# Fitting a helical minibinder to a phage tail protein

A glutamate on one of the target's helices stands out at this binding site, with arginines and a tyrosine from the starting binder gathered around it. The target is a phage tail domain-containing protein from the Bacillus subtilis group, possibly a single domain of it, and the binder is a 90-residue minibinder.

Target sequence: MDLTIERLNGDKYVLSEHGIVTRDFVIDSPEAINATETVEGMDGAIDIGTTYGPRTMTGSFYFKAVDLYDYPLLRNEVYRIFQSKESFYIIDSREPWRRWLAKVDGKFSPDQQRIYGFIEVPFISASPLRLRLRRAMPTSL

Starting binder: SELDADMRELLGGKEELSDEEALRIGRTLLYRARRRQEERGERALSDEEIDAAKADFARRVRAIREAGRAITREEFVRHFREALRRYRRQ

A model of the two together, with the target as the first chain:
């Protein structure tokens, strides 16, 4: 499997072209937030309703540098790909017609083992909805 | 060839590269070449071939940096093609 990061300006980073191997990409369900209210003299609570919080996602990756000289250069490239003040699209090669508008949620640091770096990158989407890549142009009437 | 087109794209108008730029571009060229081979159903570069080519290219780039100068576009192309050719076969 492979992920593509597409910046809003159209720049694309196919992770495998940068030596980044995608081990896993997990998309959580949106957090259901249930509102309840207690009433004096009543057991339990009254169900007021449900809203949904932001959707979280986790990418697990590794990269293999050529040597210890190359390792920090490759690490910095990995940082450069994911670090953005703006949200970007994440496209999973297993579902290439779908994309997720997300950004990094917090920080990540590689676990370096000699010339390998292992990372888990937390992402967050403010919208619980996924965005699909649509190619159809209407053939007008 | 596709390699030549990829080199033109990634090098752009640069006539000299830092060692960081050279290693970054060389890495992208190798992995993109493998993806193109896979997309066509051809024998793709193995992990061992990519690792060997990367190591040889990095050694050549470091030798130029240790000599105190940037790698020229012409040197990049020559050394990358040599590294790929040396380790592509199996």
């Amino acid at each position: 499997m492979d992920l593509t990061i597409e910046r809003l300006n159209g720049d694309k980073y196919v992770l495998s072209e940068h030596g980044i191997v995608t081990r896993d990409f997990v998309i959580d369900s949106p957090e259901a937030i249930n509102a309840t209210e207690t009433v004096e003299g009543m057991d339990g609570a009254i169900d007021i309703g449900t809203t949904y919080g932001p959707r979280t996602m986790t990418g697990s990756f590794y990269f293999k540098a050529v040597d210890l000289y190359d390792y920090p250069l490759l690490r910095n490239e990995v940082y450069r790909i994911f670090q953005s003040k703006e949200s970007f699209y994440i496209i999973d090669s297993r579902e290439p017609w779908r994309r997720w508008l997300a950004k990094v949620d917090g920080k990540f640091s590689p676990d370096q083992q000699r010339i390998y770096g292992f990372i888990e990158v937390p992402f967050i989407s403010a919208s619980p909805l996924r965005l699909r890549l649509r190619r159809a142009m209407p053939t007008s009437l | 060839s596709e390699l030549d087109a990829d080199m033109r794209e990634l090098l752009g108008g640069k006539e000299e590269l830092s060692d960081e730029e050279a290693l970054r571009i060389g890495r992208t060229l190798l992995y993109r070449a493998r993806r193109r081979q896979e997309e066509r159903g051809e024998r793709a570069l193995s992990d061992e071939e990519i690792d060997a080519a990367k190591a040889d290219f990095a050694r050549r780039v470091r030798a130029i940096r240790e000599a105190g100068r940037a790698i020229t576009r012409e040197e990049f192309v020559r050394h990358f093609r040599e590294a790929l050719r040396r380790y592509r076969r199996q």

All structures and binding effects described here are predictions, and none has been measured. Each candidate is made from the incumbent, the best design so far, and compared with it. Target residues are identified as such; all other residues, and all substitutions, belong to the binder.

## 1. R27I+R32Q+D51A

What happens when R27I+R32Q+D51A neutralizes charged side chains? On helix 2, Arg27 pairs with target Asp70 and rests on target His18 and Leu74, while Arg32 pairs with target Glu17. On helix 3, Asp51 pairs with target Lys64.

The candidate comes out far behind the starting design in the prediction, with no reliable placement on the target. Lost salt bridges are a likely cause, though no single substitution can be blamed.

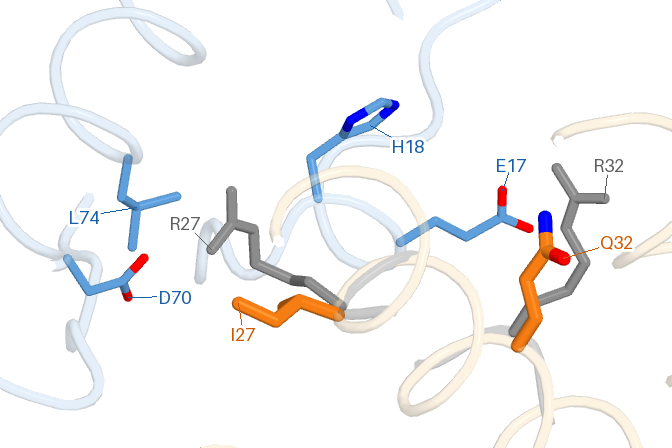
R27I+R32Q overlaid on the incumbent's pose near target Glu17, His18, Asp70 and Leu74, with old side chains gray, new ones orange and target residues blue. Each close-up shows one of several predicted models, with close polar atoms joined by dashes; a bond that most other predictions lack is treated as absent in the text.

## 2. D19Y+K54E

How does D19Y+K54E fare? Asp19 on helix 2 has no steady partner, while Lys54 on helix 3 hydrogen-bonds to the backbone of target Lys64 and leans on target Val66.

In the prediction, it comes out behind. Tyr19 reaches target Leu73, and Glu54 stays against target Val66 but loses the backbone bond. Glutamate cannot donate that bond, and its charge probably sits poorly near target Asp70.

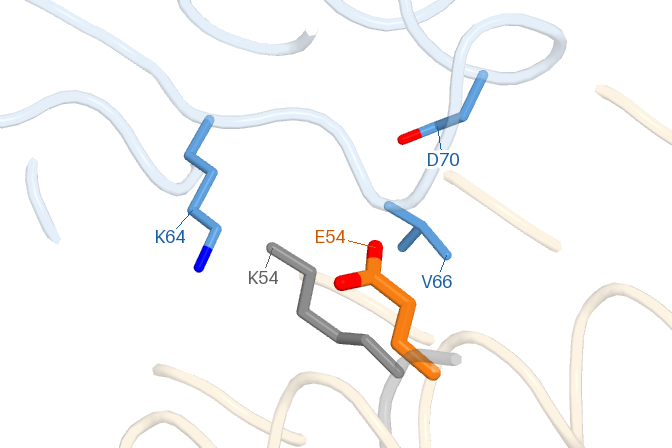
K54E with target Lys64, Val66 and Asp70.

## 3. L23E+R35W

What does L23E+R35W do to helix 2? Leu23 grazes target Asp70 and Leu73, and Arg35 forms salt bridges with target Asp2 and Glu17.

This pair comes out far behind in the prediction, and no dependable complex emerges. Adding an acid beside target Asp70 while removing a positive charge plausibly works against this acidic surface.

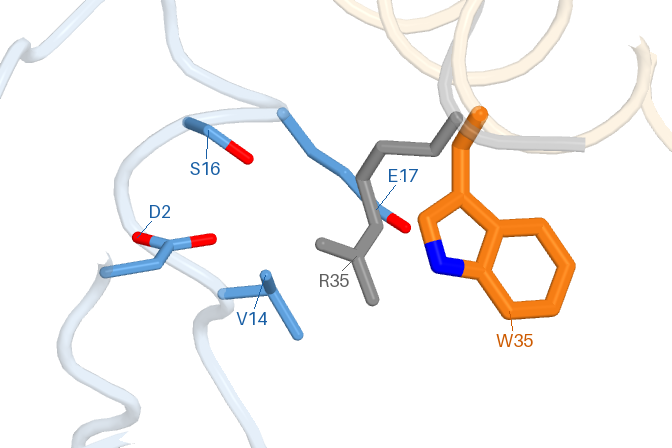
R35W overlaid on the incumbent's pose, with target Asp2, Val14, Ser16 and Glu17.

## 4. R32N+D51A

Where does R32N+D51A leave the design? It shortens and neutralizes Arg32, the partner of target Glu17, and Asp51, the partner of target Lys64.

The prediction puts it far behind, with its position on the target uncertain. Arg27 is intact this time, which suggests that at least one of these charge pairs matters in its own right.

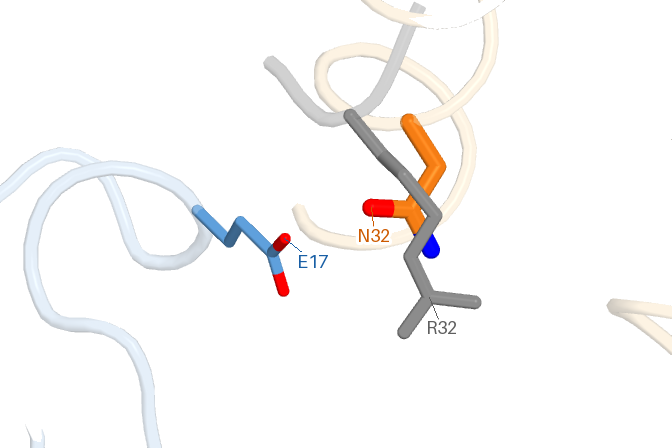
R32N beside target Glu17.

## 5. D19F+R24N+T28I

What follows from D19F+R24N+T28I on helix 2? Asp19 has no regular contact, Arg24 lies against target Glu77 near the like-charged target Arg80, and Thr28 skims target Glu17 and His18.

The candidate comes out about level in the prediction, so the starting design stays. Phe19 meets target Leu73, Asn24 hydrogen-bonds to target Glu77, and Ile28 settles against target Glu17 and His18. The contacts do not explain why these additions bring no gain.

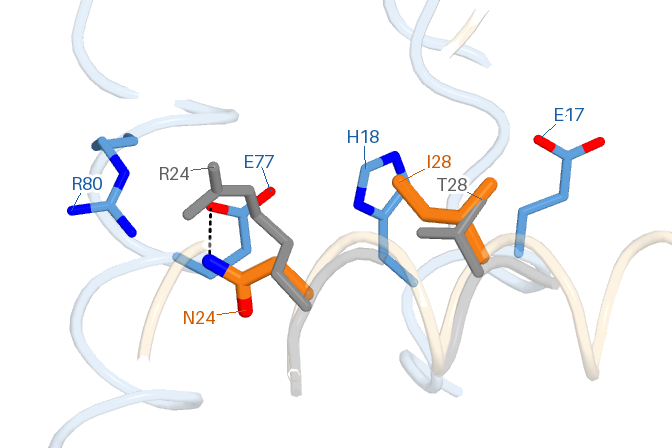
R24N+T28I with target Glu17, His18, Glu77 and Arg80.

## 6. L23Y+K54M+I71L

How does the site respond to L23Y+K54M+I71L? Leu23 only brushes target Asp70 and Leu73, Lys54 engages target Val66 and the backbone of target Lys64, and Ile71, in a loop, has no steady contact.

This candidate comes out ahead in the prediction and becomes the incumbent, carrying all three substitutions forward. Tyr23 lies against target Tyr69, Asp70 and Leu73, and Arg65 now meets target Tyr69. Met54 keeps target Val66 without the backbone bond, Leu71 stays unengaged, and Glu20 sits near the like-charged target Glu77. The broad tyrosine ring may outweigh those costs, although its effect is not isolated.

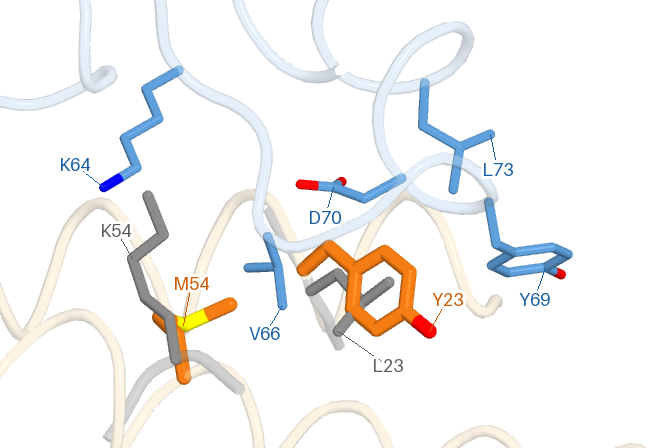
L23Y+K54M with target Lys64, Val66, Tyr69, Asp70 and Leu73.

## 7. Y23F+Y31W+R65K

What comes of the chemically conservative set Y23F+Y31W+R65K? Tyr23 covers target Tyr69, Asp70 and Leu73, and Tyr31, further along helix 2, covers target Glu17 and Gly19. Arg65 on helix 3 touches and hydrogen-bonds to target Tyr69.

It comes out far behind in the prediction. Both new rings keep their predecessors' neighbors, but Lys65 loses hold of the target. That loss may contribute, as may the missing hydroxyl at 23 or the extra bulk at 31.

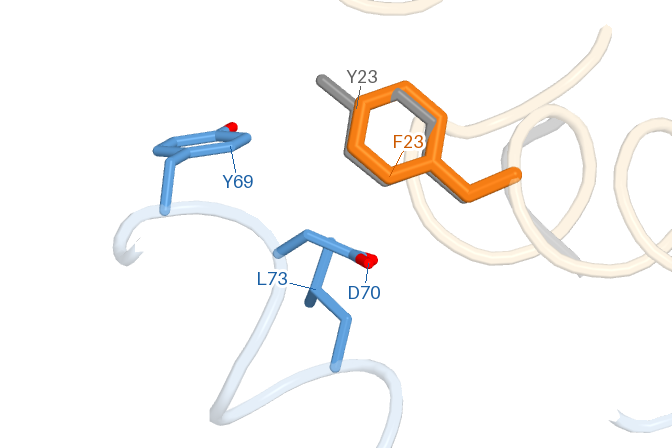
Y23F with target Tyr69, Asp70 and Leu73.

## 8. E20D+R27L+R65Y

How does E20D+R27L+R65Y compare? Glu20 on helix 2 touches target Leu73 and pairs with target Arg80. Arg27 pairs with target Asp70 and rests on target Leu74, while Arg65 bonds to target Tyr69.

The predicted result is far behind the incumbent, without a trustworthy bound arrangement. Leucine cannot keep arginine's salt bridge and aspartate has less reach than glutamate, so several polar links may fail together.

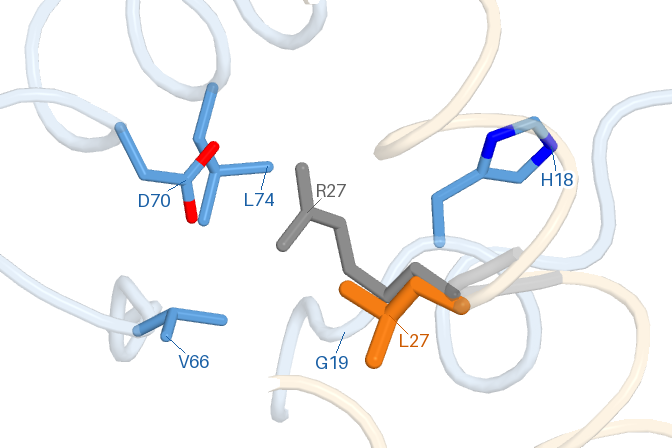
R27L overlaid on the incumbent's pose, with target His18, Gly19, Val66, Asp70 and Leu74.

## 9. Y23W+R27S+Y31H

What if Y23W+R27S+Y31H alters successive turns of helix 2? Tyr23 and Arg27 meet the target around its Asp70, Leu73 and Leu74, and Tyr31 lies on target Glu17 and Gly19.

In the prediction this candidate comes out far behind, and it finds no convincing way to dock. A larger ring followed by smaller side chains probably disrupts the fit of the helix face.

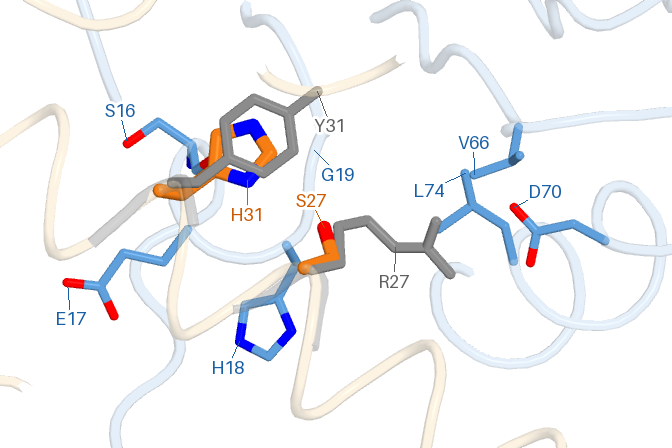
R27S+Y31H overlaid on the incumbent's pose, with target Ser16, Glu17, His18, Gly19, Asp70 and Leu74.

## 10. Y23F+R35N

What is the effect of Y23F+R35N? Tyr23 sits on target Tyr69, Asp70 and Leu73, while Arg35 touches target Val14 and pairs with target Glu17.

The pair comes out behind in the prediction. Phe23 keeps the ring contacts, Asn35 hydrogen-bonds to target Ser16 instead of the old partners, and Arg65 no longer rests on target Tyr69. The neutral bond may be a poor exchange for a salt bridge, though the lost hydroxyl could also count.

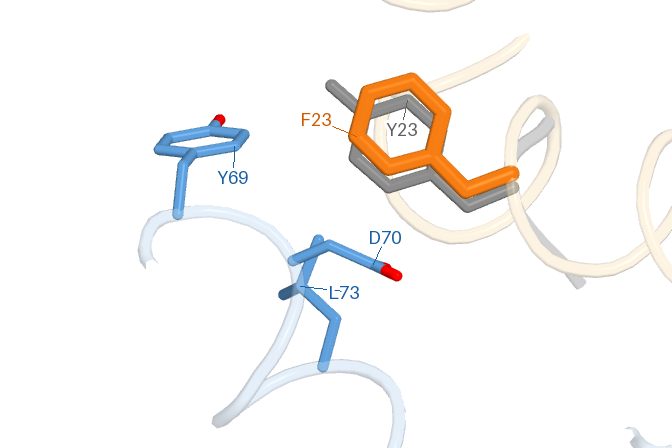
Y23F against target Tyr69, Asp70 and Leu73.

## 11. G26S+M54R

Where does G26S+M54R land? Gly26 on helix 2 has no steady contact, and Met54 rests on target Val66.

It comes out ahead in the prediction, and both substitutions pass into the new incumbent. Arg54 keeps target Val66, restores the backbone bond to target Lys64 and pairs with target Asp70. Arg27 exchanges that aspartate for the backbone of target His18, while target Tyr69 loses its packing with Arg62 and its bond to Arg65. Arginine's long stem and charged tip likely explain the gain, but Ser26, still without a steady contact, could help indirectly.

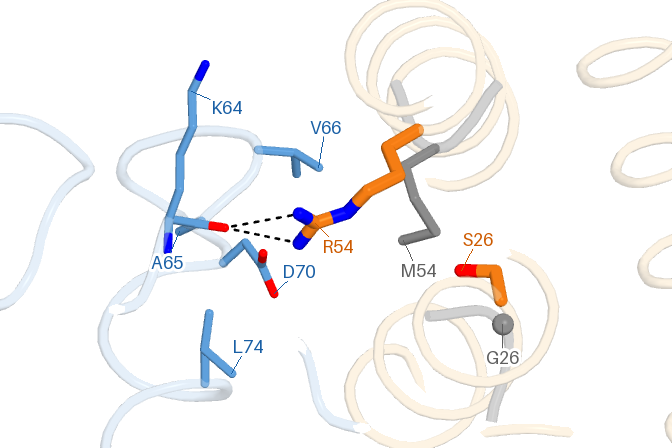
G26S+M54R with target Lys64, Ala65, Val66, Asp70 and Leu74.

## 12. D19T+Y23N

How do the small polar residues of D19T+Y23N perform? In this incumbent, Asp19 touches and hydrogen-bonds to target Tyr69, and Tyr23 spans target Tyr69, Asp70 and Leu73.

They come out far behind in the prediction. Asn23 bonds to target Asp70 without the ring's packing, Thr19 merely grazes target Leu73, and Arg65 slips off target Tyr69. Leaving that target tyrosine uncovered is a plausible cause.

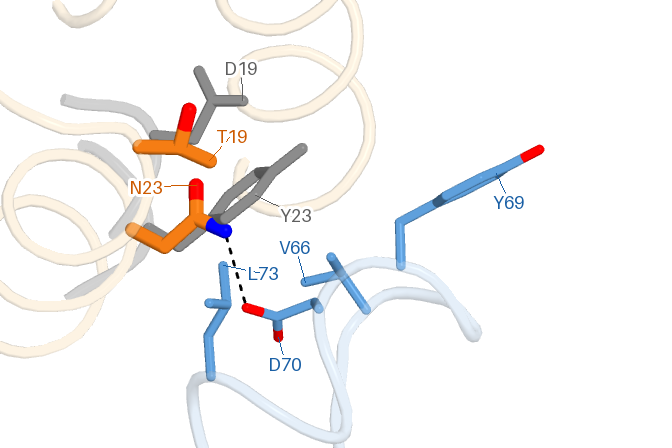
D19T+Y23N with target Val66, Tyr69, Asp70 and Leu73.

## 13. D19F+Y23R+R27L

What happens when D19F+Y23R+R27L moves a positive charge by one helical turn? Asp19 and Tyr23 both meet target Tyr69, while Arg27 lies on target His18 and Leu74 and bonds to that histidine's backbone.

The prediction places this candidate far behind. Arg23 pairs with target Asp67 and Asp70, but neither it nor Phe19 holds target Tyr69. Leu27 keeps the packing without the bond, and Glu20 loses target Arg80. The new salt bridges apparently cannot cover these losses.

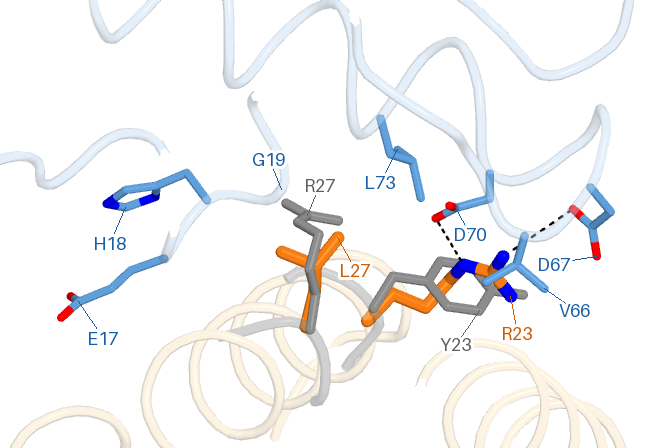
Y23R+R27L with target His18, Asp67, Asp70 and Leu73.

## 14. E20M+Y23S

What does E20M+Y23S change? Glu20 touches target Leu73 and pairs with target Arg80 close to target Glu77, and Tyr23 covers target Tyr69, Asp70 and Leu73.

This one comes out behind in the prediction. Met20 shifts to target Asn76, while Ser23 bonds to target Asp70 and touches target Leu73. Arg65 regains its bond to target Tyr69, perhaps offsetting part of the cost of losing the ring and the salt bridge.

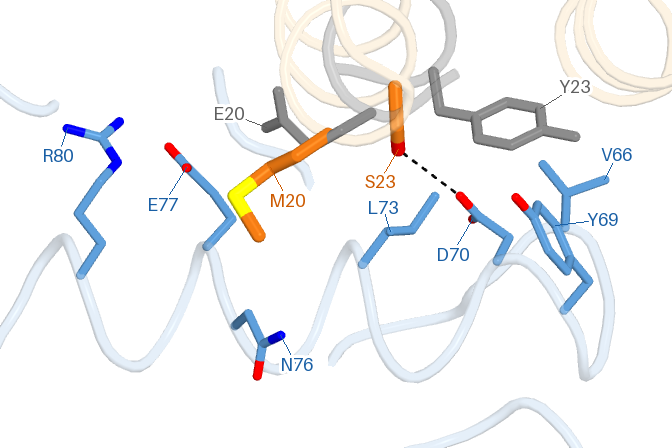
E20M+Y23S with target Tyr69, Asp70, Leu73, Asn76 and Arg80.

## 15. Y31F+R32F+R54F

How does phenylalanine serve in Y31F+R32F+R54F? Tyr31 and Arg32 both contact target Glu17, and Arg54 links target Lys64, Val66 and Asp70.

In the prediction the candidate comes out far behind, with no credible binding position. Phenylalanine offers neither charge nor a side-chain hydrogen-bond donor, so both helices probably lose polar anchors.

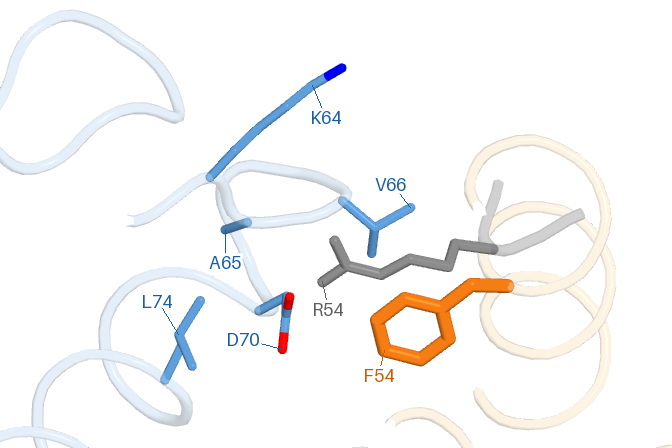
R54F with target Lys64, Ala65, Val66, Asp70 and Leu74.

## 16. D19Q+Y23W+R27K

What results from D19Q+Y23W+R27K, which keeps a ring at 23 and a charge at 27? Asp19 and Tyr23 share target Tyr69, and Arg27 contacts target His18 and Leu74.

The set comes out far behind in the prediction. Trp23 bonds to target Asp70 but lies on target Leu73, Leu74 and Glu77, leaving target Tyr69, and Gln19 disengages. Lys27 keeps the backbone bond and pairs with target Glu77, while Arg54 loses its backbone bond and Glu20 its salt bridge. These similar side chains may shift the fit enough to disturb other anchors.

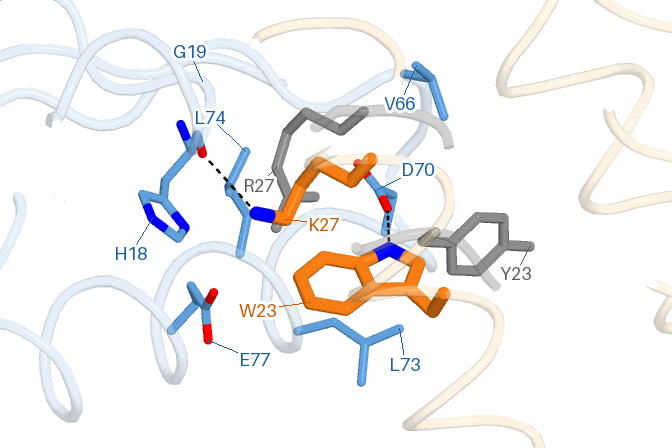
Y23W+R27K with target His18, Asp70, Leu73, Leu74 and Glu77.

## 17. E20W+T28H

What do the rings of E20W+T28H bring? Glu20 meets target Leu73 and Arg80, and Thr28 lightly brushes target Glu17 and His18.

The candidate comes out behind in the prediction. Trp20 lies against target Leu73 and Arg80, and His28 hydrogen-bonds to target Glu17. The salt bridge lost at 20 may be worth more than these additions.

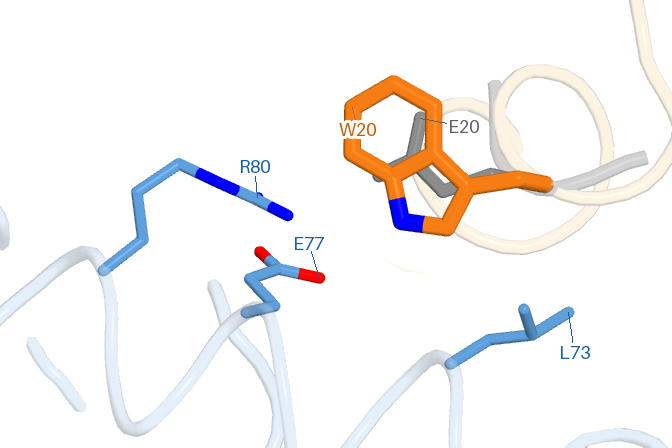
E20W with target Leu73, Glu77 and Arg80.

## What the predictions favor

The best design is candidate 11, which differs from the start by L23Y+G26S+K54R+I71L and comes out far ahead of it in the prediction, with a confidently modelled interface.

Final binder: SELDADMRELLGGKEELSDEEAYRISRTLLYRARRRQEERGERALSDEEIDAARADFARRVRAIREAGRALTREEFVRHFREALRRYRRQ

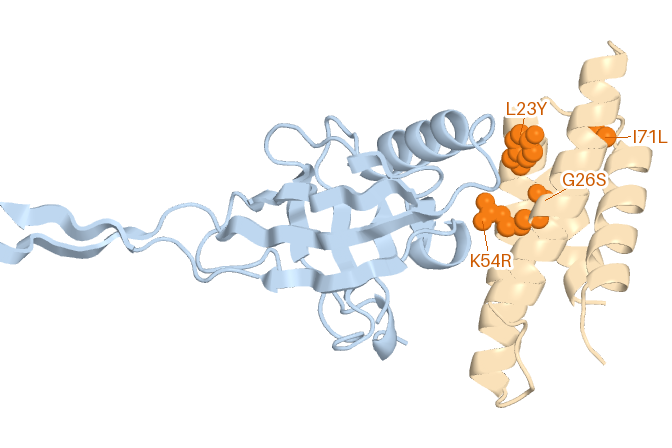
The whole final complex, with the target pale blue, the binder pale orange and side chains that differ from the start as orange spheres.

The predictions favor a largely positive face on helices 2 and 3, with aromatic packing in specific places. Because substitutions always come in groups, each preference is an inference. Position 23 favors tyrosine, spanning target Tyr69, Asp70 and Leu73, with Asp19 and Arg65 also holding that target tyrosine. Position 54 favors arginine, which can reach target Val66, Asp70 and the backbone of target Lys64 together.

Around these, the predictions favor keeping Arg27 against target His18 and Leu74, and Tyr31, Arg32 and Arg35 around target Glu17. Acids suit the target's basic residues, with Glu20 facing target Arg80 and Asp51 facing target Lys64. Arg62 pairs with target Asp67 but is untested.

The predictions disfavor trading these salt bridges for hydrophobic bulk, placing acids beside target Asp70, and uncovering target Tyr69. Even chemically similar replacements can come out far behind, and extra contacts alone do not ensure better predicted binding.